Client: The target is an archaeal phosphoglycolate phosphatase, possibly just one domain of it: MDVGKMRKTIISPSIEVVAFDVYGVILATTDEKAPRKGIIRLLDEGTWEGLTFCTCSDALTEDVLSGLNKADINPRYFDNFFKMPRKGANFNKQPKDFLPILKYYNLLKEPNKLLVIGDRKERDINPALKLGCQAIHVPMYYKRSSNIDINNYVKFLQK

My starting design is a 66-residue minibinder: MTPEEARRRLHFALVEQMRQVNREARETRARNGPLTEAEAREFAERARGIRIASIIVDFLYPRDDD

Computed backbone of the complex, before any changes:
């Protein structure tokens, strides 16, 4: 076990689609919307390994696109931008619904081909695992001074 | 145009081409089921060419660290 090491590895070569949460994963949660260290390298490497990327944000898609542009992250890295519904007063404690993503990519019978990357265990990680998806929990990227390289937690390995 | 601007434009053009190959492969699988060996090889050869080009771009226009 590589506890405390700089990198965690995605081990399954079966992954075809990666769904990113945006704020706290790709962009800082503060108003500056600063890009997370290493995100462009991760997106490049995944694209070259044949992966398809999408986002699964609580924010409106227009806000996601604006944030990516302000951070100089080309939105065309992503195939689609899924909006996660905000239902009820405590939606932050409710699981995200990844079924629409699985349906869009024809993965309902092969949910293990979807990898979810998020910073909230109850809203991102646990619901993905419950559906049979793969999931990686990364530390929340709060502000520029706490910018930890995402490649420390995620690496797309080829066999 | 600066060398950095040229690198970014070339880089993303190759990313777009790779995204197109990846999309075509995914759509073929959705339409026809698992790729045949010939289809998989053809998509892999296209991807390899794009990847080689991206390596050449990185060699000619080394990334700055800021």
């Amino acid at each position: 076990m590589d506890v405390g090491k700089m990198r965690k590895t995605i081990i399954s070569p079966s992954i075809e689609v990666v769904a990113f949460d945006v704020y706290g994963v790709i962009l800082a949660t503060t108003d500056e919307k600063a890009p997370r260290k290493g995100i462009i390298r991760l997106l490049d490497e995944g694209t070259w390994e044949g992966l398809t990327f999408c986002t699964c944000s609580d924010a409106l898609t227009e806000d996601v696109l604006s944030g990516l542009n302000k951070a100089d992250i080309n939105p065309r890295y992503f195939d689609n931008f899924f909006k996660m519904p905000r239902k009820g007063a405590n939606f932050n404690k409710q699981p995200k619904d990844f079924l629409p993503i699985l349906k869009y990519y024809n993965l309902l019978k092969e949910p293990n081909k979807l990898l979810v990357i998020g910073d909230r265990k109850e809203r991102d990680i646990n619901p993905a695992l419950k559906l049979g998806c793969q999931a990686i929990h990364v530390p929340m990227y709060y502000k520029r001074s706490s910018n930890i390289d995402i490649n420390n937690y995620v690496k797309f390995l080829q066999k | 145009m600066t060398p950095e601007e040229a690198r970014r434009r070339l880089h993303f053009a190759l990313v777009e081409q790779m995204r197109q190959v990846n999309r075509e492969a995914r759509e073929t699988r959705a339409r026809n089921g698992p790729l045949t060996e010939a289809e998989a090889r053809e998509f892999a050869e296209r991807a390899r060419g794009i990847r080689i080009a991206s390596i050449i771009v990185d060699f000619l226009y080394p990334r700055d660290d800021d």

Where does it sit?

Consultant: Its first helix lies across the target's D44, T47, R76 and Y77 and reaches toward D79, Y105 and E16. Its second helix rests against the target's W48. All structures and outcomes here are computed predictions, not assay measurements.

Client: With that design as the baseline, rate R63E: helps, hurts, or neutral?

Consultant: Neutral, as predicted. Neither arginine nor glutamate at this binder loop position makes a lasting target contact, so reversing the charge seems to matter little here. The baseline stays.

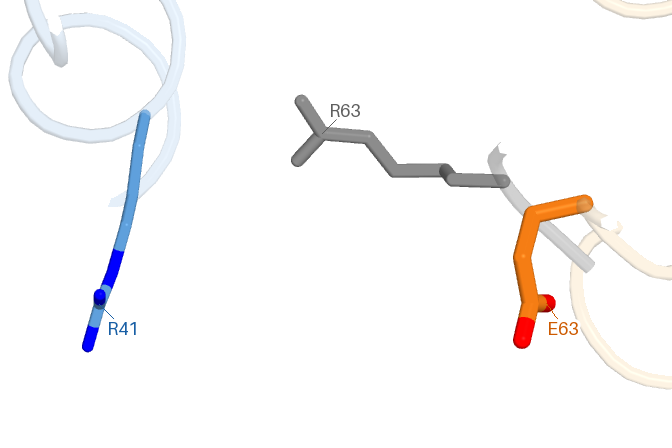
R63E near the target's R41, with the old side chain gray, the new one orange and target residues blue. The close-ups each come from a single predicted structure, whose polar contacts are dashed; only those that persist from model to model count as bonds in the text.

Client: Does H11L improve binding, or is it a liability?

Consultant: It's a predicted liability. H11, on the first helix, hydrogen-bonds to the target's D44 and Y77. Leucine has no polar group to do that and only grazes D44 and W48, which probably explains the drop. The binder's R29 also loses its salt bridge to the target's E16.

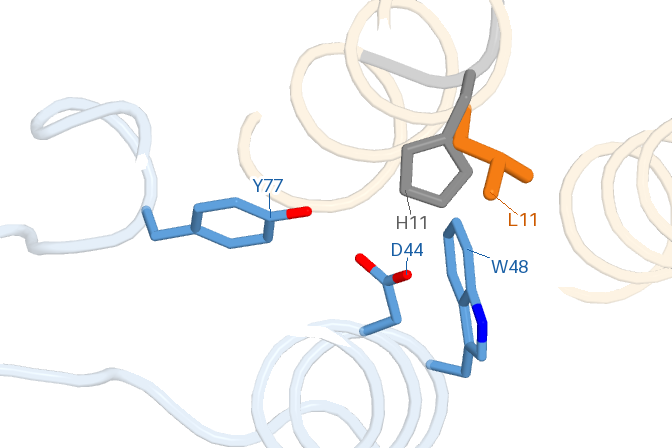
H11L with the target's D44, W48 and Y77.

Client: Is binding lower or higher after F12S+V15W?

Consultant: Much lower, by prediction. In the first helix, F12 lies against the target's N74, R76 and Y77, and V15 against Y77. The mutant has no reliable placement. Serine gives up a broad ring and tryptophan may crowd its neighbors, but their effects can't be separated.

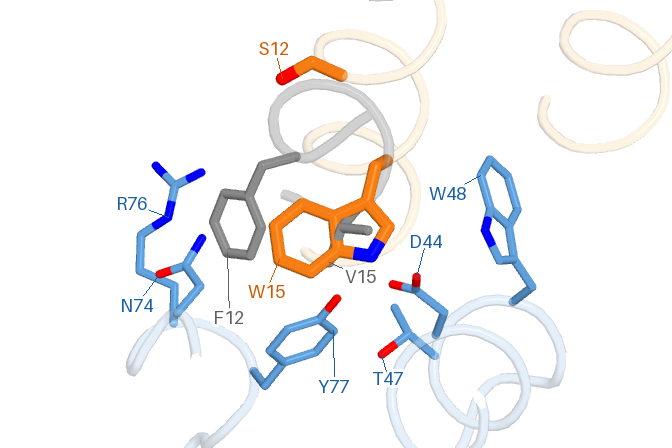
F12S+V15W with target residues including N74, R76 and Y77.

Client: Is the R29V+S54I mutant better, worse, or the same as the baseline?

Consultant: Far worse in the predictions, with no trustworthy binding position. Valine cannot keep R29's salt bridge to the target's E16, and isoleucine adds bulk where the second helix's S54 meets the target's W48. Either could be responsible.

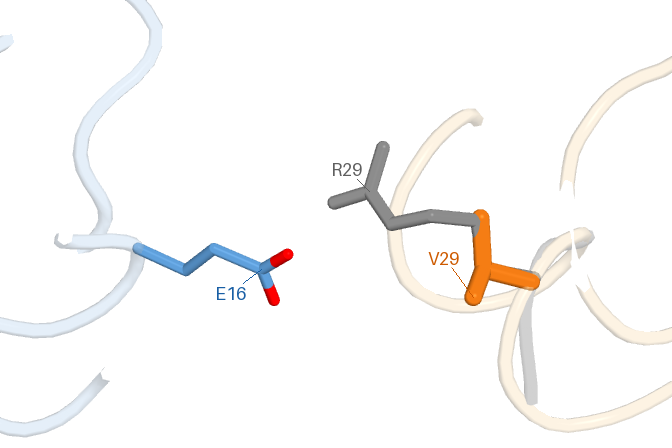
R29V overlaid on the baseline pose, with the target's E16.

Client: How does V15F+R19S rate: helps, hurts, or neutral?

Consultant: It's predicted to hurt badly. R19, midway along the first helix, lies against the target's R76 and Y77 and hydrogen-bonds to the R76 backbone. Serine probably lacks that reach, while phenylalanine enlarges position 15 beside Y77. The docking becomes uncertain, and I can't single out one edit.

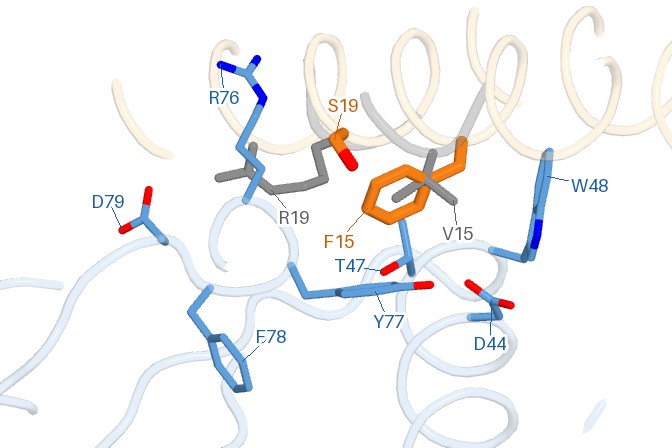
V15F+R19S with target residues including R76, Y77 and D79.

Client: Is R51E an improvement or a liability?

Consultant: A liability, as modelled. This second-helix position touches the target's W48 with either side chain, and the binder's I50 now joins it, so the contacts don't explain the decline. Arginine may simply suit an aromatic ring, and a patch with acidic D44 and E49, better than glutamate does.

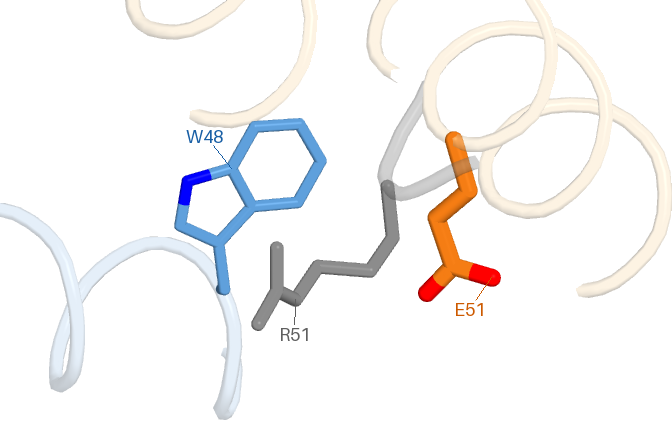
R51E with the target's W48.

Client: Does R26F+S54F leave binding lower or higher?

Consultant: Predicted binding is far lower, and the binder finds no dependable position. R26, late in the first helix, hydrogen-bonds to the target's T52, forms a salt bridge with D79 and leans on Y105. Phenylalanine cannot supply those polar interactions, though the other new ring, beside the target's W48, may share the blame.

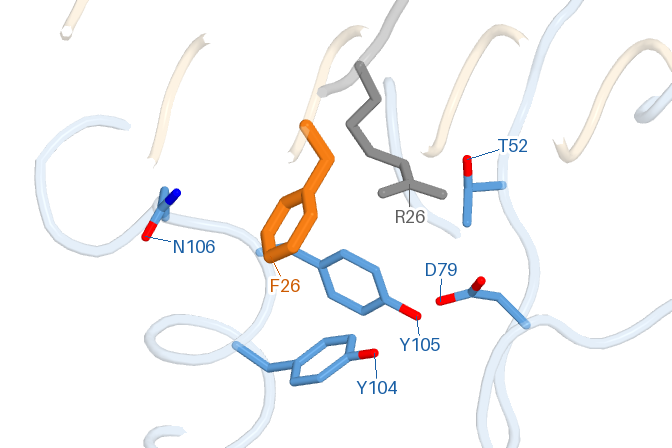
R26F with target residues including T52, D79 and Y105.

Client: Is E16H+M18T better, worse, or the same?

Consultant: Far better, by prediction, and it becomes the baseline. The binder's E16 had a salt bridge with the target's R76, whereas H16 has no stable contact. M18 lay against the target's T47 and W48, whereas the smaller T18 meets G50.

The whole binder shifts. Its V15 moves from the target's Y77 to T47, its R19 trades packing against Y77 for T52, and its N22 hydrogen-bonds to the G50 backbone. Its H11 lets go of D44. The gain plausibly comes from this reseating of the first helix, but neither edit can be credited alone.

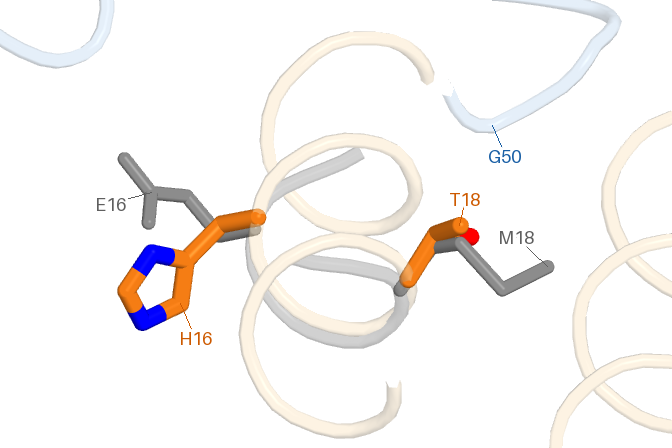
E16H+M18T with the target's G50, the old binder overlaid on the new pose.

Client: On that baseline, rate L10F+I55A.

Consultant: It hurts, according to the predictions. Position 10 in the first helix stays clear of the target with either residue. I55 in the second rests against the target's W48, but alanine falls short, and the binder's R51 loses its packing there too. Uncovering that ring is a likely cause, though L10F may contribute.

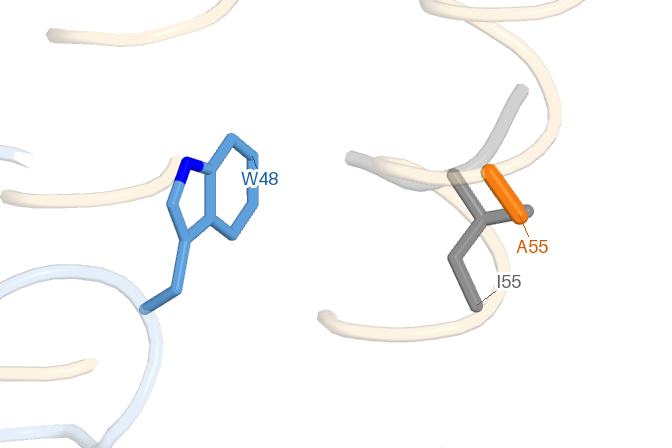
I55A with the target's W48.

Client: Does R23V improve binding, or is it a liability?

Consultant: It's a large predicted liability, leaving the binder's placement in doubt. From the first helix, R23 forms a salt bridge with the target's D79 and a hydrogen bond to the Y104 backbone. Short, nonpolar valine can do neither, which suggests this arginine is an anchor.

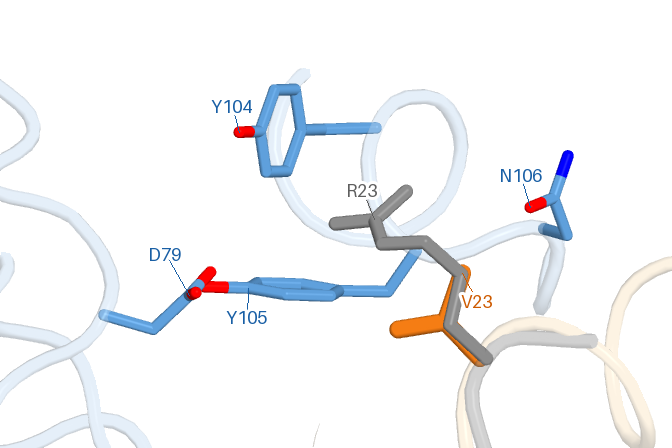
R23V overlaid on the baseline pose, with target residues including D79 and Y104.

Client: Is binding lower or higher after R26K?

Consultant: Much lower, as computed, with no convincing pose. In this baseline, R26 fits against the target's E16, Y105 and L107, with a salt bridge to E16 and a hydrogen bond to the Y105 backbone. Lysine keeps the charge, so the site seems also to need arginine's flat guanidinium group, which can donate hydrogen bonds in several directions.

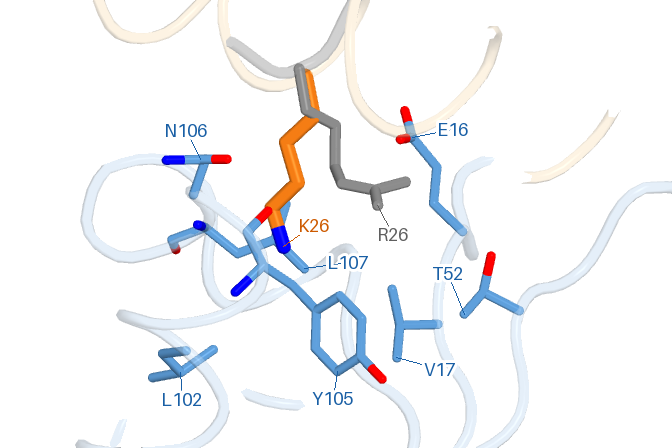
R26K overlaid on the baseline pose, with target residues including E16, Y105 and L107.

Client: Is the R9E mutant better, worse, or the same as the baseline?

Consultant: Better in the predictions, so it is the new baseline. R9, early in the first helix, had no lasting target contact. E9 forms a salt bridge with the target's R76, and the binder's R19 also settles against D79. Putting an opposite charge near R76 is the likely benefit.

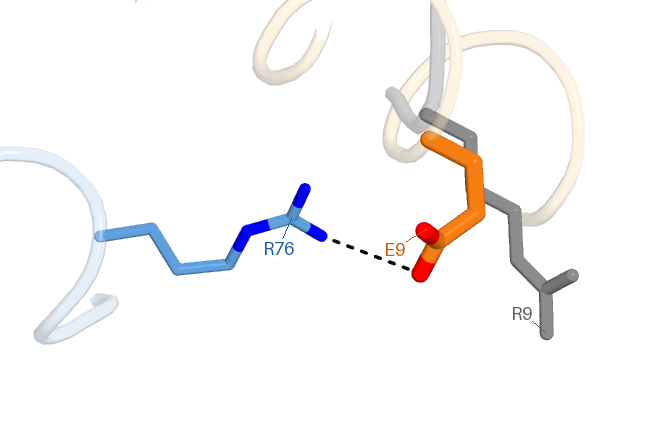
R9E with the target's R76.

Client: Rate R26E: helps, hurts, or neutral?

Consultant: It's expected to hurt greatly. The binder adopts a different pose, and E26 keeps none of the arginine's contacts with the target's E16, Y105 and L107. Glutamate would probably repel E16 and, like lysine, lacks the guanidinium group this spot seems to favor.

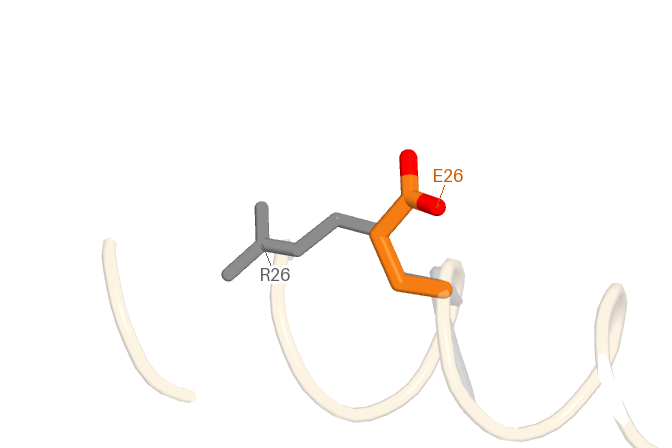
R26E, with the old binder overlaid on the new pose and no target residue close enough to draw.

Client: Would E27H be an improvement or a liability?

Consultant: A large liability, as modelled. The first helix's E27 only brushes the target's N106, while H27 has no firm contact and the binder sits differently. So light a contact doesn't explain so big a change. The glutamate might help position the binder's nearby arginines, but that is conjecture.

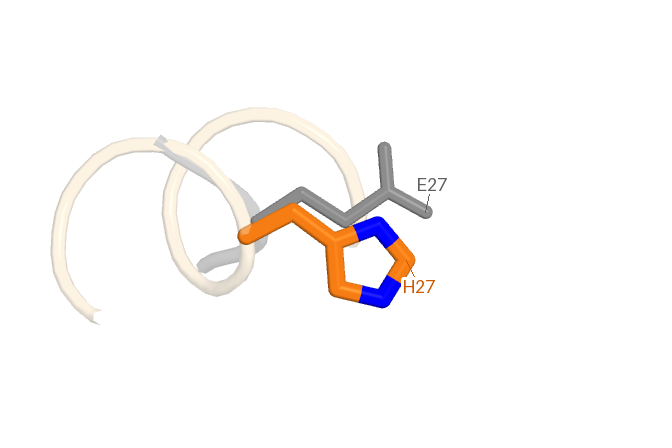
E27H, with the old binder overlaid on the new pose and no target residue within drawing range.

Client: After A30E, is binding lower or higher?

Consultant: Neither; it's predicted to be essentially the same. A30, near the end of the first helix, skims the target's N106 and K109. E30 lies against N106 and hydrogen-bonds to it, and a backbone hydrogen bond links it to K109. Such bonds at the rim may merely replace bonds to water. The baseline keeps A30.

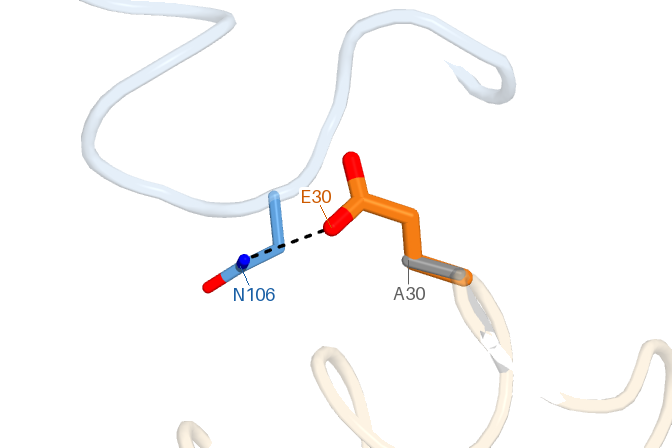
A30E with the target's N106.

Client: How does R19Y+D58I compare: better, worse, or the same?

Consultant: Far worse, by prediction. R19 lies against the target's T52 and D79 and hydrogen-bonds to the R76 and Y77 backbones, while the second helix's D58 only grazes W48. Neither replacement holds a contact, and the pose shifts. The binder's R26 loses packing against the target's E16, its R51 a hydrogen bond to W48, and its R63 a salt bridge to D44. Losing R19 looks the likelier cause, but the edits come together.

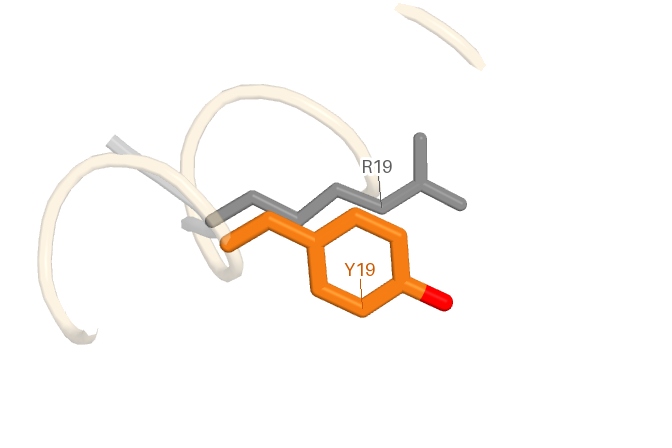
R19Y, with the old binder overlaid on the new pose and no target residue near enough to show.

Client: Does F12D+A13V help, hurt, or come out neutral?

Consultant: It hurts severely in the predictions. F12 covers the target's N74, R76 and Y77, and A13 just reaches R76. In the mutant the binder sits differently and neither position stays in contact. Aspartate's charge seems a poor substitute for the ring, even near R76, although the bulkier V13 could also disturb the helix.

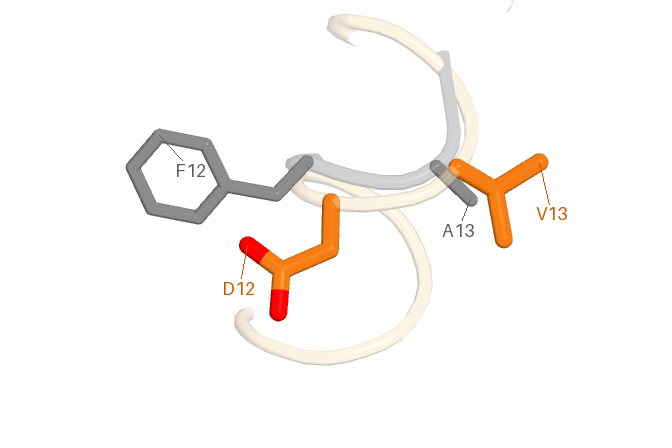
F12D+A13V, with the old binder overlaid on the new pose and no target residue close enough to draw.

Client: Does R51W improve binding, or is it a liability?

Consultant: It's a predicted liability. R51 both rests against the target's W48 and hydrogen-bonds to its backbone, whereas tryptophan keeps only the packing. The binder's I55 also leaves W48, and its R63 loses the salt bridge to D44. Contact with the ring alone appears insufficient, as it did with glutamate.

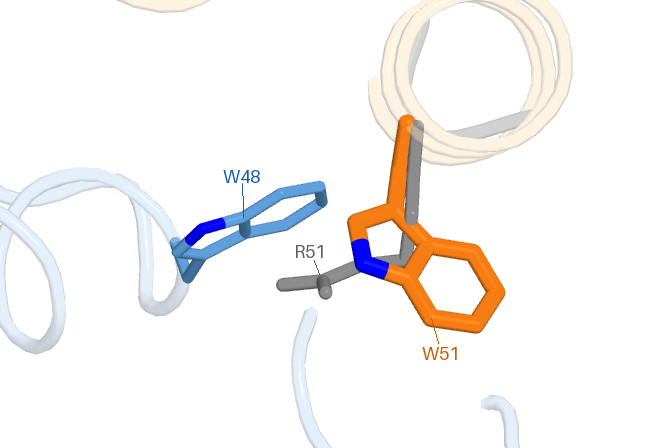
R51W with the target's W48, the old binder overlaid on the new pose.

Client: Is binding lower or higher with R8L+R51F?

Consultant: Lower, as computed. Position 8 is at the fringe: arginine brushes the target's N74, and leucine brushes R76. F51 still meets the target's W48 but lacks the backbone hydrogen bond, and the binder's I55 again pulls away. That resembles R51W, though R8L may play a part.

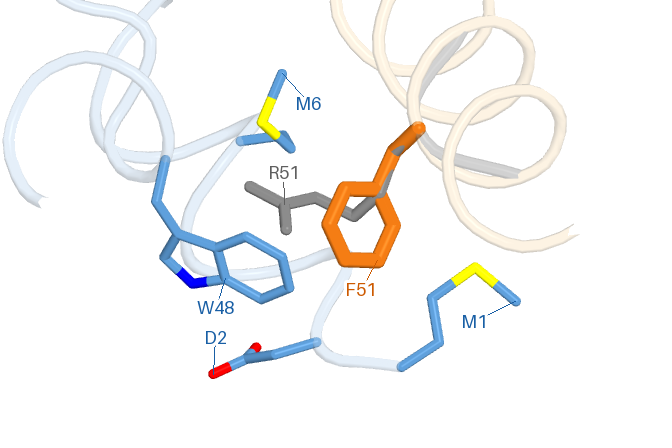
R51F with target residues including W48, the old binder overlaid on the new pose.

Client: Which design comes out best?

Consultant: The one carrying R9E+E16H+M18T, predicted to bind far better than the start and with a confidently modelled interface: MTPEEARRELHFALVHQTRQVNREARETRARNGPLTEAEAREFAERARGIRIASIIVDFLYPRDDD

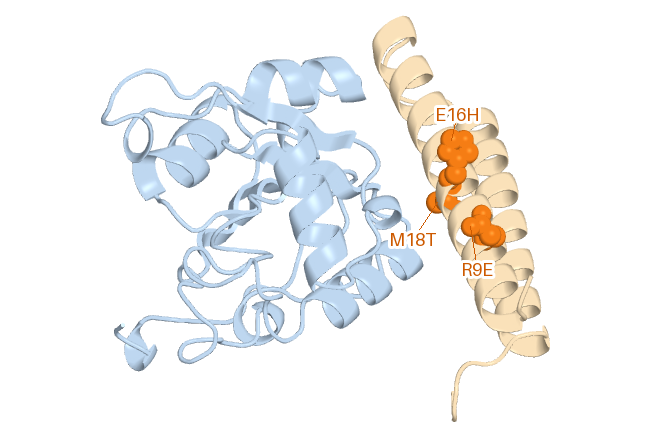
The final complex, with the target pale blue, the binder pale orange and side chains that differ from the start as orange spheres.

Client: What does this target want from a binder?

Consultant: The predictions favor a first helix lined with arginines that reach the target's acidic side chains and backbone. The binder's R23 serves D79 and Y104, and its R26 serves E16, Y105 and L107. Single edits support both. Its R19 bonds to the R76 and Y77 backbones and its R29 pairs with E16 and E110, though their importance is inferred from paired edits.

Early in that helix, the predictions favor an acid at binder position 9 for the target's R76. Paired edits also point to a ring at 12 over N74, R76 and Y77, a compact side chain at 15 by T47, and H16 together with T18. On the second helix, the target's W48 appears to want arginine at binder position 51, with hydrophobic support from I55.

They argue against replacing the arginines at binder positions 23 and 26, even with lysine at 26, and against acidic or aromatic residues at 51. E27 is best kept despite its light contact, and extra hydrogen bonds at the rim, as at position 30, need not raise predicted affinity.